Biochemist: The target is a DUF4362 domain-containing protein from Clostridium.

Target sequence: MKFISKLFKREKPDSIIESTGLIDDKLPVCTFFDNVLLEKPSKLKVVTYSIEGIPGTRNIIYDGNYIKYIFDRFENNKSTHKEYIVNRYVKTKRGEFIHYDLYQDNKFIISMLGYRN

Starting binder: EEITVPLDKENLLEVVEDFVEEDDPYADYYAEVEVDGEEYTIDVDVYKDGDNVFVFISVEEGFDLLYRKGVVIKKKDVGKLLEKLGIDDIKVER

This is the structural model for those sequences.
Amino acid sequence: MKFISKLFKREKPDSIIESTGLIDDKLPVCTFFDNVLLEKPSKLKVVTYSIEGIPGTRNIIYDGNYIKYIFDRFENNKSTHKEYIVNRYVKTKRGEFIHYDLYQDNKFIISMLGYRN
Amino acid sequence: EEITVPLDKENLLEVVEDFVEEDDPYADYYAEVEVDGEEYTIDVDVYKDGDNVFVFISVEEGFDLLYRKGVVIKKKDVGKLLEKLGIDDIKVER
């Protein structure tokens, strides 16, 4: 008989939620970027809802060398997948919000809203 | 090199169908699978909004994302999820 692993529900989802520019839990974001400074591999998953309520995901993965920013969303009922490679970030405060601007060398790649300070 | 990561497709359908019946707008499922001495994690993220169910499937090895696929399907059509996904086995390149 073929042995196949079953799916288990995570009691605590491994993602944070972002809607209307606001995340629901800053601790995973802070932990992720602290791990980057410590050169410790780490993952961060963010679920972002469009104005229309359509979910997209950002999988941000630090492997110890660079950050891979993976953006999956739906456009016109079709899924789209984009990957970005970045090797540095700039943490900035704009008003009450902390932002992380992601770069590959001197090239700006994408800005991620972190959290309200 | 192409590796086949086994997925219990009937179990996948069952958990998504159960999710559709629940009130939560989001759930996260996982399976840990060993293939030839290497460990992989299958993640299944499910979301619903209105009449739509969104399903993302991914496969990871440590901090390497090896596979990702997303589909959207109407709640009334969730029984056809496996046809919509179009996967028999999850094949990843290493």

Structural biologist: All structures and binding effects here are computed predictions, not measurements.

Biochemist: The first trial changes the binder's alanine 31 to glutamine, in strand 2 against the target's Leu7. Would that disrupt binding?

Structural biologist: No, predicted binding looks undisturbed. Glutamine also reaches the target's Ser5 and Lys6, but the binder's Asp8 loses its salt bridge to that lysine, perhaps cancelling any gain. Alanine stays.

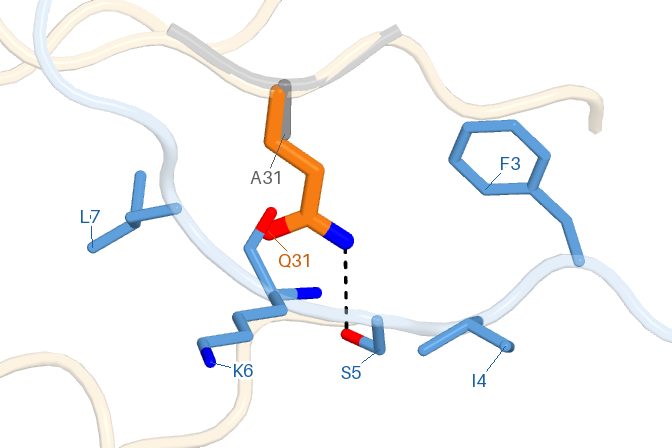
Alanine 31 to glutamine near target Ser5, Lys6 and Leu7, with the old side chain gray, the new orange and target residues blue. In every panel, a dashed line is a polar contact in that particular model; some don't hold up in repeat predictions, and the text doesn't count them.

Biochemist: Binder Asp28, in strand 2, pairs with target Arg10 through backbone and charge, and hydrogen-bonds to Asp14's backbone. Does binding rise with aspartate 28 to glutamate?

Structural biologist: Yes, it rises in the prediction, making this the working design. The Arg10 salt bridge goes, but the extra methylene apparently lets glutamate touch target Pro13, hydrogen-bond to Ser15 and form a salt bridge with Lys45.

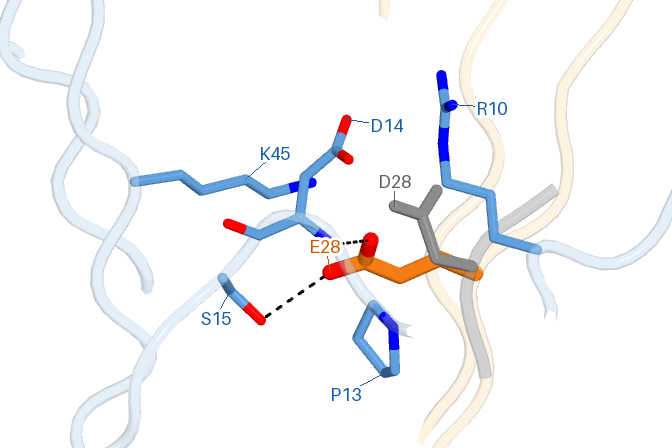
Aspartate 28 to glutamate, with target Arg10, Pro13, Asp14, Ser15 and Lys45.

Biochemist: Binder Tyr29 lies along target Leu7, Phe8 and Lys9, and Phe54, in strand 4, covers target Ile54, Pro55 and Phe74. Does changing tyrosine 29 to aspartate and phenylalanine 54 to lysine reduce affinity?

Structural biologist: Yes, predicted affinity drops sharply, and the binder shifts. Despite new hydrogen bonds, aspartate leaves target Leu7, and lysine leaves Ile54 and Pro55. Charges probably suit these nonpolar surfaces poorly, though I can't apportion the blame.

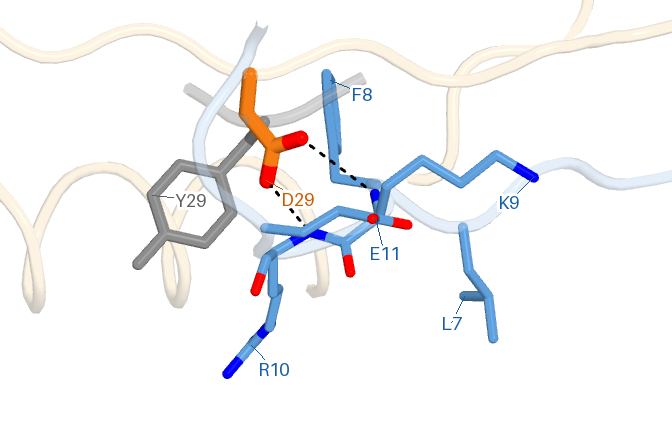
Tyrosine 29 to aspartate, with target Leu7 through Glu11.

Biochemist: The binder's loop residue Pro6 only grazes target Lys2, Phe3 and Ile4. Proline 6 to threonine: keep or toss?

Structural biologist: Either, as modelled binding is unaffected. Threonine finds no lasting contact, so this position seems peripheral. Proline stays.

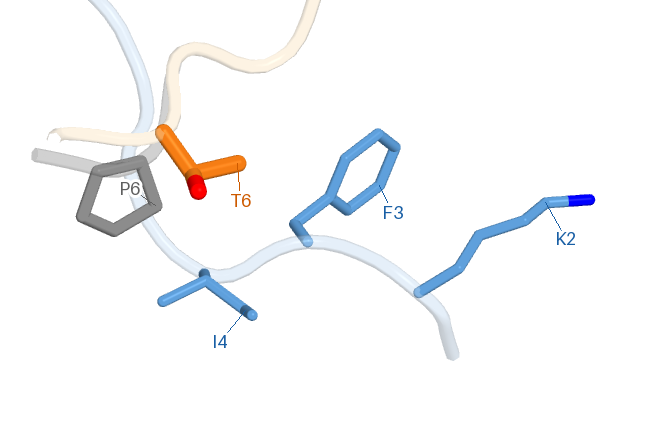
Proline 6 to threonine, with target Lys2, Phe3 and Ile4.

Biochemist: Binder Gly62, in a loop, hydrogen-bonds to target Lys43 through its backbone, while Arg68, in strand 5, engages Thr57 and Asp72. With glycine 62 to isoleucine and arginine 68 to lysine, would the binder lose grip?

Structural biologist: No, its predicted grip stays about the same. The Lys43 hydrogen bond and Asp72 salt bridge go, though lysine still contacts both Thr57 and Asp72. Those bonds may be dispensable; neither change is carried forward.

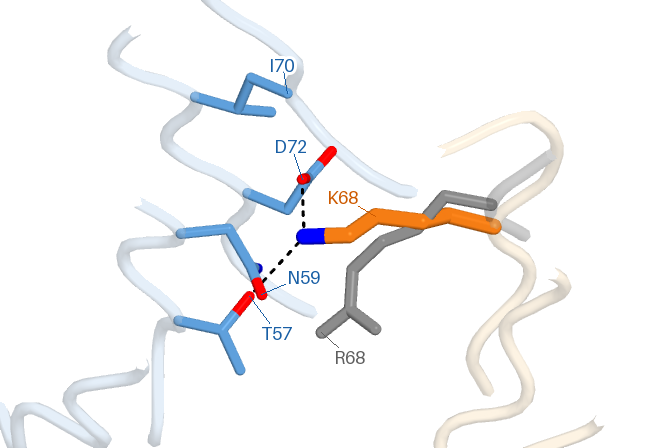
Arginine 68 to lysine, with target Thr57, Asn59, Ile70 and Asp72.

Biochemist: Binder Leu65, also in strand 5, rests against target Ile70. Would leucine 65 to methionine disrupt binding?

Structural biologist: No, it enhances predicted binding and joins the working design. Methionine holds Ile70 and adds target Asn59, probably because its longer, flexible chain reaches further across the sheet.

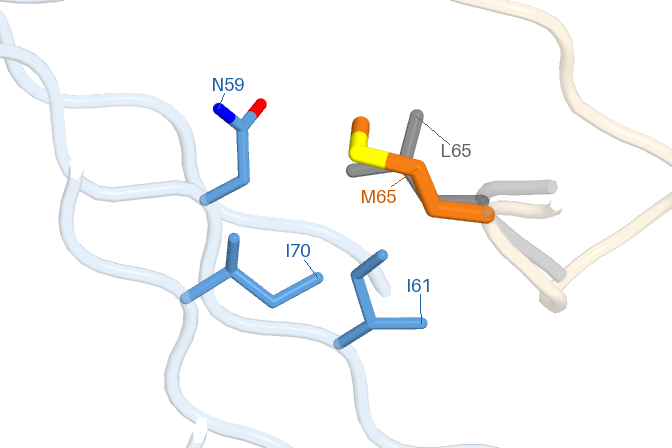
Leucine 65 to methionine, with target Asn59, Ile61 and Ile70.

Biochemist: Binder Asn11, in helix 1, touches target Lys6 and hydrogen-bonds to Leu7's backbone. Does binding rise with asparagine 11 to leucine, plus phenylalanine 54 to tryptophan over the target's Ile54, Pro55 and Phe74?

Structural biologist: No, it falls steeply in the model. Leucine cannot make that hydrogen bond, and tryptophan's larger ring gains no new partners. Either change could be responsible.

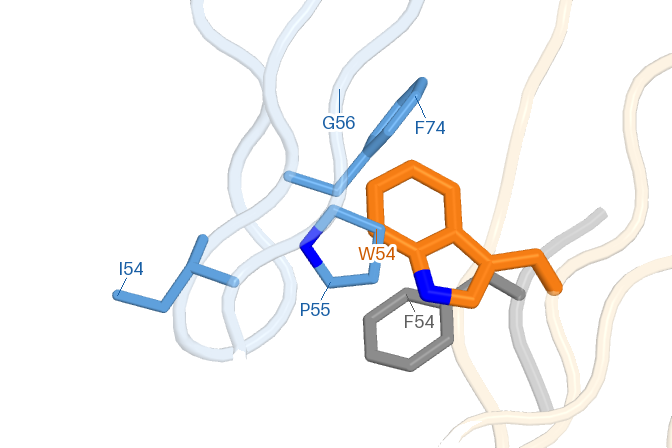
Phenylalanine 54 to tryptophan, with target Ile54, Pro55, Gly56 and Phe74.

Biochemist: Binder Glu28 links the target's Arg10-to-Ser15 loop with Lys45. Does glutamate 28 to histidine reduce affinity?

Structural biologist: Yes, computed affinity decreases. The binder shifts, with histidine's backbone pairing with target Glu11 instead of Arg10. The Lys45 salt bridge and the hydrogen bonds to Asp14 and Ser15 disappear, suggesting the carboxylate matters.

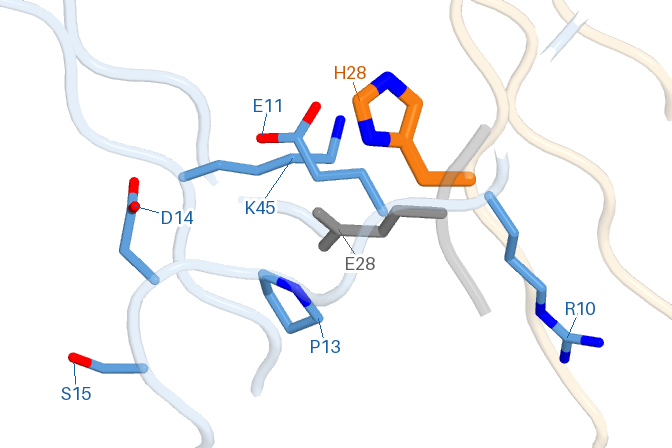
Glutamate 28 to histidine, with target Arg10, Glu11, Asp14, Ser15 and Lys45.

Biochemist: Binder Asp49, in strand 3, touches target Gly53. Keep or toss aspartate 49 to asparagine?

Structural biologist: Either; predicted binding is unaffected. Asparagine makes the same contact, so the charge seems unnecessary. The working design retains aspartate.

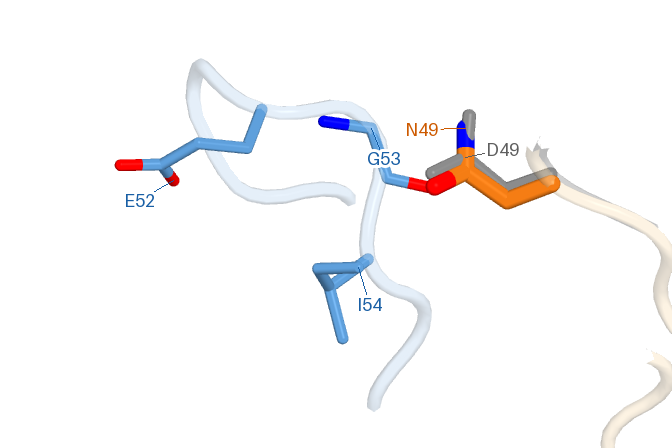
Aspartate 49 to asparagine, with target Glu52, Gly53 and Ile54.

Biochemist: The binder's loop residue Phe63 nestles among target Pro41, Ser42, Lys43, Ile61 and Asp63. Would phenylalanine 63 to tyrosine loosen its grip?

Structural biologist: No, the modelled grip holds steady. The ring keeps the same neighbors and the hydroxyl adds no hydrogen bond, so phenylalanine stays.

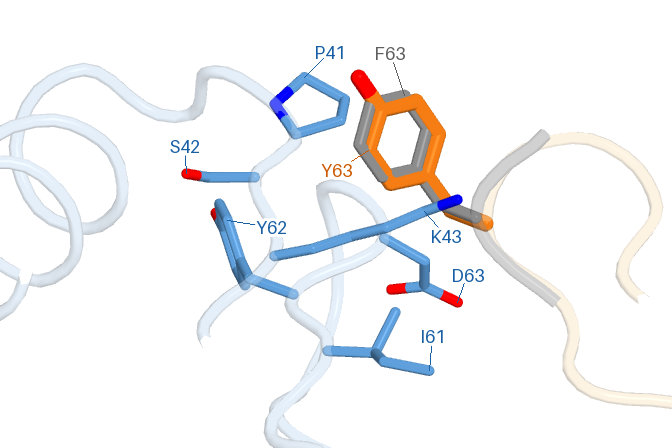
Phenylalanine 63 to tyrosine, with target Pro41, Ser42, Lys43, Ile61 and Asp63.

Biochemist: Binder Glu60, in strand 4, forms a salt bridge with target Lys43. Would glutamate 60 to arginine disrupt binding?

Structural biologist: Yes, predicted binding is weakened. Arginine puts a positive charge beside target Lys43 and Arg10, likely replacing attraction with repulsion.

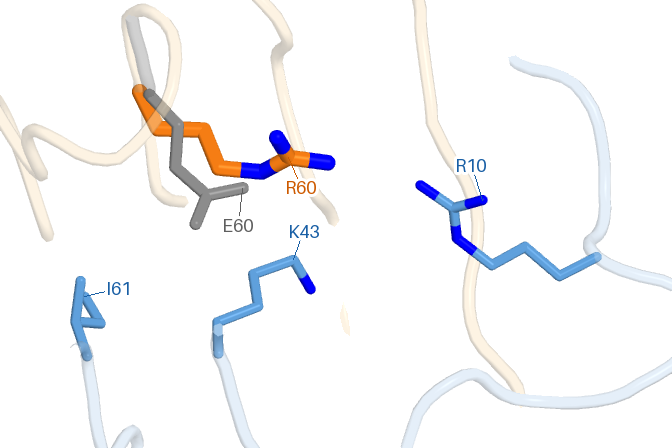
Glutamate 60 to arginine, with target Arg10, Lys43 and Ile61.

Biochemist: Return to binder Glu28 and its bonds to target Asp14, Ser15 and Lys45. Does binding rise with glutamate 28 to methionine?

Structural biologist: No, it is predicted to fall a long way. Methionine keeps the backbone pairing with target Arg10 and touches Lys12, Pro13 and Lys45, but makes none of the side-chain polar bonds. Length alone apparently isn't enough.

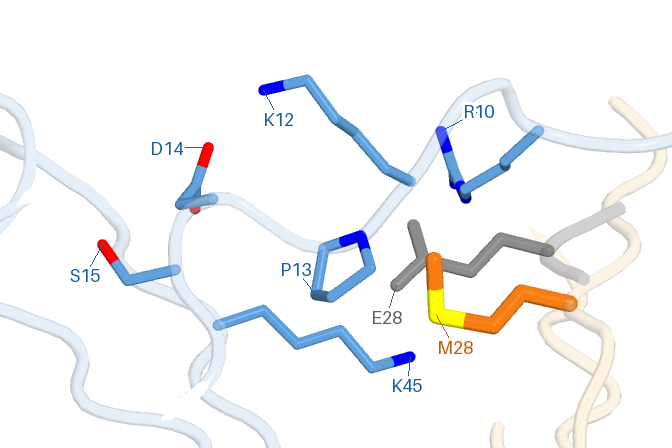
Glutamate 28 to methionine, with target Arg10, Lys12, Pro13, Ser15 and Lys45.

Biochemist: Binder Asp45, in strand 3, also pairs with the target's Lys45. Does aspartate 45 to glutamate reduce affinity?

Structural biologist: No, predicted affinity seems steady. The salt bridge survives, so either acid appears to serve. Aspartate remains.

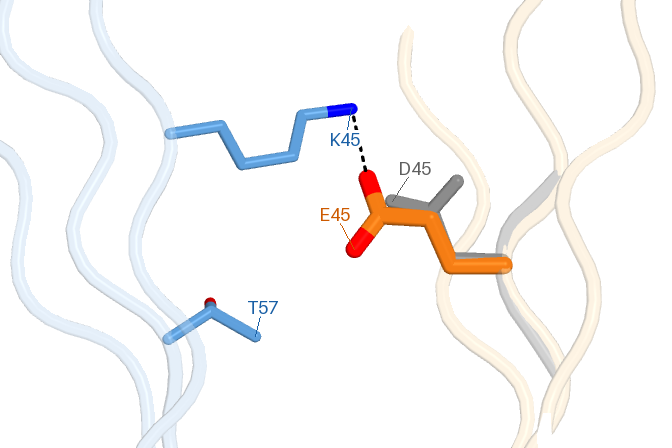
Aspartate 45 to glutamate, with target Lys45 and Thr57.

Biochemist: Now phenylalanine 54 to alanine, alone, where the binder's ring covers target Ile54, Pro55 and Phe74. Keep or toss?

Structural biologist: Toss; computed binding worsens greatly. Alanine reaches only Phe74, and the binder's Phe56 loses target Thr57. This isolates position 54 and suggests its ring is a hydrophobic anchor.

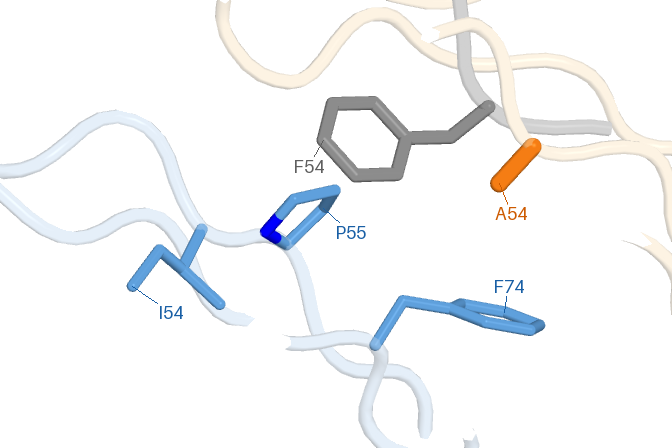
Phenylalanine 54 to alanine, with target Ile54, Pro55 and Phe74.

Biochemist: Binder Glu28 and Asp45 share the target's Lys45. With glutamate 28 to lysine and aspartate 45 to glutamine, would the binder lose grip?

Structural biologist: Yes, its predicted grip loosens drastically. The binder shifts, its new lysine pairing with target Glu11 while sitting near the like-charged Lys45, and glutamine touches Thr57. Leaving Lys45 without either acid is a plausible cause.

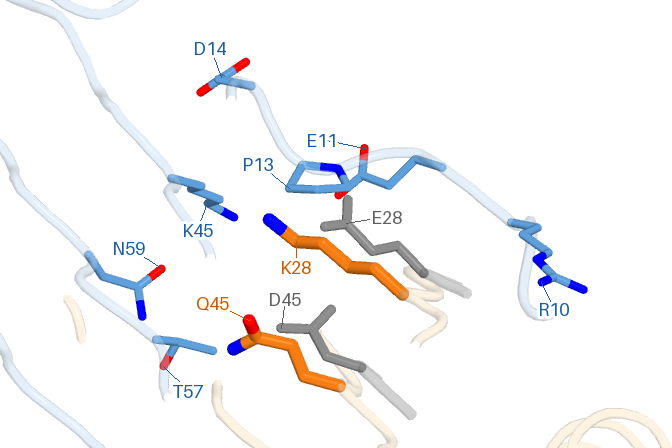
Glutamate 28 to lysine and aspartate 45 to glutamine, with target Arg10, Glu11, Lys45 and Thr57.

Biochemist: Binder Asn11 holds target Lys6 and Leu7, and Phe54 covers the patch around Pro55. Would asparagine 11 to serine with phenylalanine 54 to isoleucine disrupt binding?

Structural biologist: Yes, modelled binding suffers. Serine preserves asparagine's contacts, whereas isoleucine no longer reaches the target's Ile54. I suspect the missing ring, but the changes aren't separated.

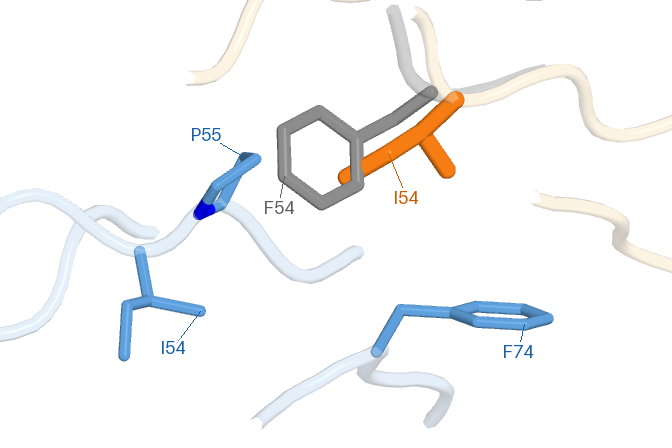
Phenylalanine 54 to isoleucine, with target Ile54, Pro55 and Phe74.

Biochemist: Binder Ala31 sits against target Ser5 and Leu7, and Phe63 lies by Pro41 and Ile61. Does binding rise with alanine 31 to tyrosine and phenylalanine 63 to methionine?

Structural biologist: No, it falls in the prediction. Tyrosine loses target Ser5, methionine loses Asp63, and the binder's Asn11 lets go of Lys6 and Leu7. Tyrosine's bulk may displace that segment, though methionine could contribute.

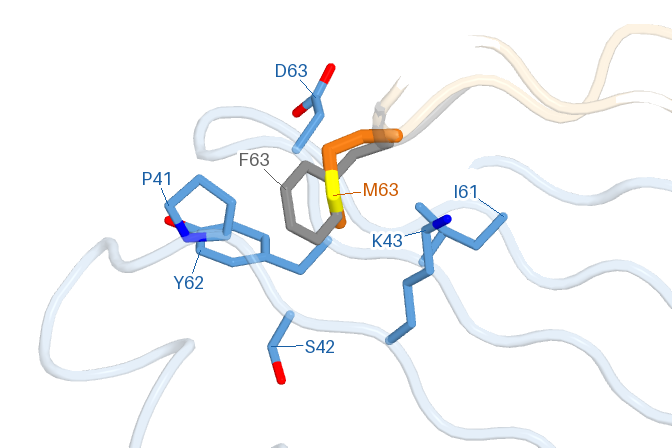
Phenylalanine 63 to methionine, with target Pro41, Ser42, Lys43, Ile61 and Asp63.

Biochemist: Binder Tyr47, in strand 3, contacts target Val47 and Pro55, while Glu60 pairs with Lys43. Does tyrosine 47 to phenylalanine with glutamate 60 to aspartate reduce affinity?

Structural biologist: No, predicted affinity increases, and both enter the working design. Phenylalanine adds target Tyr49 and Thr57, aspartate keeps the salt bridge, and binder Glu28 gains one with Arg10. Shedding the hydroxyl may let the ring settle better, but neither change earns the credit alone.

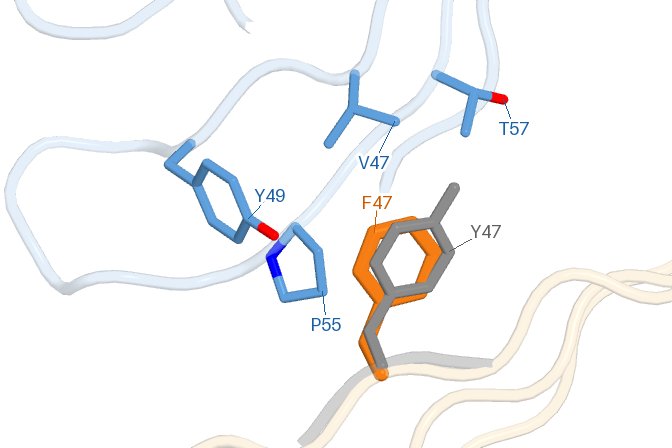
Tyrosine 47 to phenylalanine, with target Val47, Tyr49, Pro55 and Thr57.

Biochemist: The binder's loop residue Asp8 now touches just target Ile4. Aspartate 8 to lysine: keep or toss?

Structural biologist: Either, since predicted binding is essentially unaffected. Lysine touches target Ile4 and Ser5, and charge seems to matter little here. Aspartate stays.

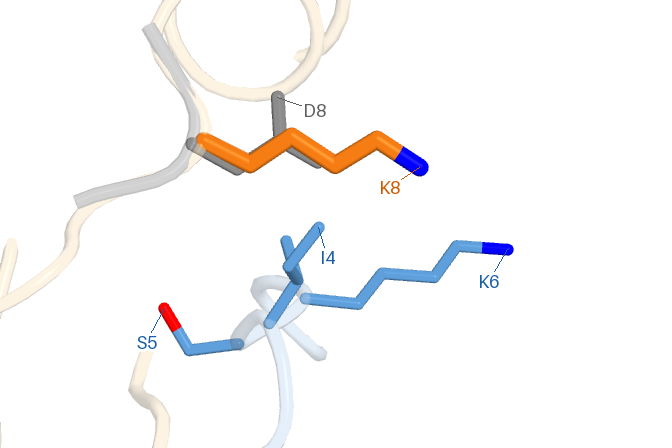
Aspartate 8 to lysine, with target Ile4, Ser5 and Lys6.

Biochemist: Which design comes out best?

Structural biologist: The one carrying Glu28, Phe47, Asp60 and Met65. It is predicted to bind far better than the start, with a confidently modelled interface.

Final binder: EEITVPLDKENLLEVVEDFVEEDDPYAEYYAEVEVDGEEYTIDVDVFKDGDNVFVFISVDEGFDMLYRKGVVIKKKDVGKLLEKLGIDDIKVER

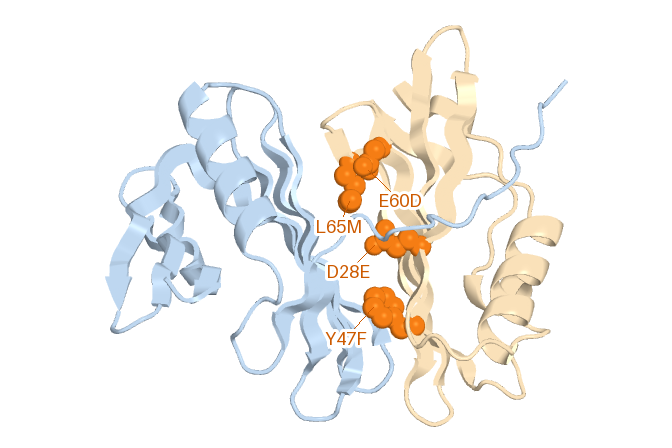
The final complex, with the target pale blue, the binder pale orange and the changed side chains as orange spheres.

Biochemist: What does this target want from a binder?

Structural biologist: The predictions favor a binder strand paired with the backbone of target Phe8 and Arg10, and acids facing the target's lysines: glutamate at 28 and either acid at 45 for Lys45, and an acid at 60 for Lys43. They also favor phenylalanine at 54 over the target's Ile54, Pro55 and Phe74, methionine at 65 against Asn59 and Ile70, and either phenylalanine or tyrosine at 63. Phenylalanine at 47 looks good, though only alongside aspartate at 60. Binder positions 6, 8 and 49 appear tolerant.

They argue against removing the acid at 28, putting a positive charge at 60 or shrinking the side chain at 54. More tentatively, because the evidence comes from paired changes, they discourage disturbing binder Asn11, Tyr29 and Ala31 where they hold the target's Leu7.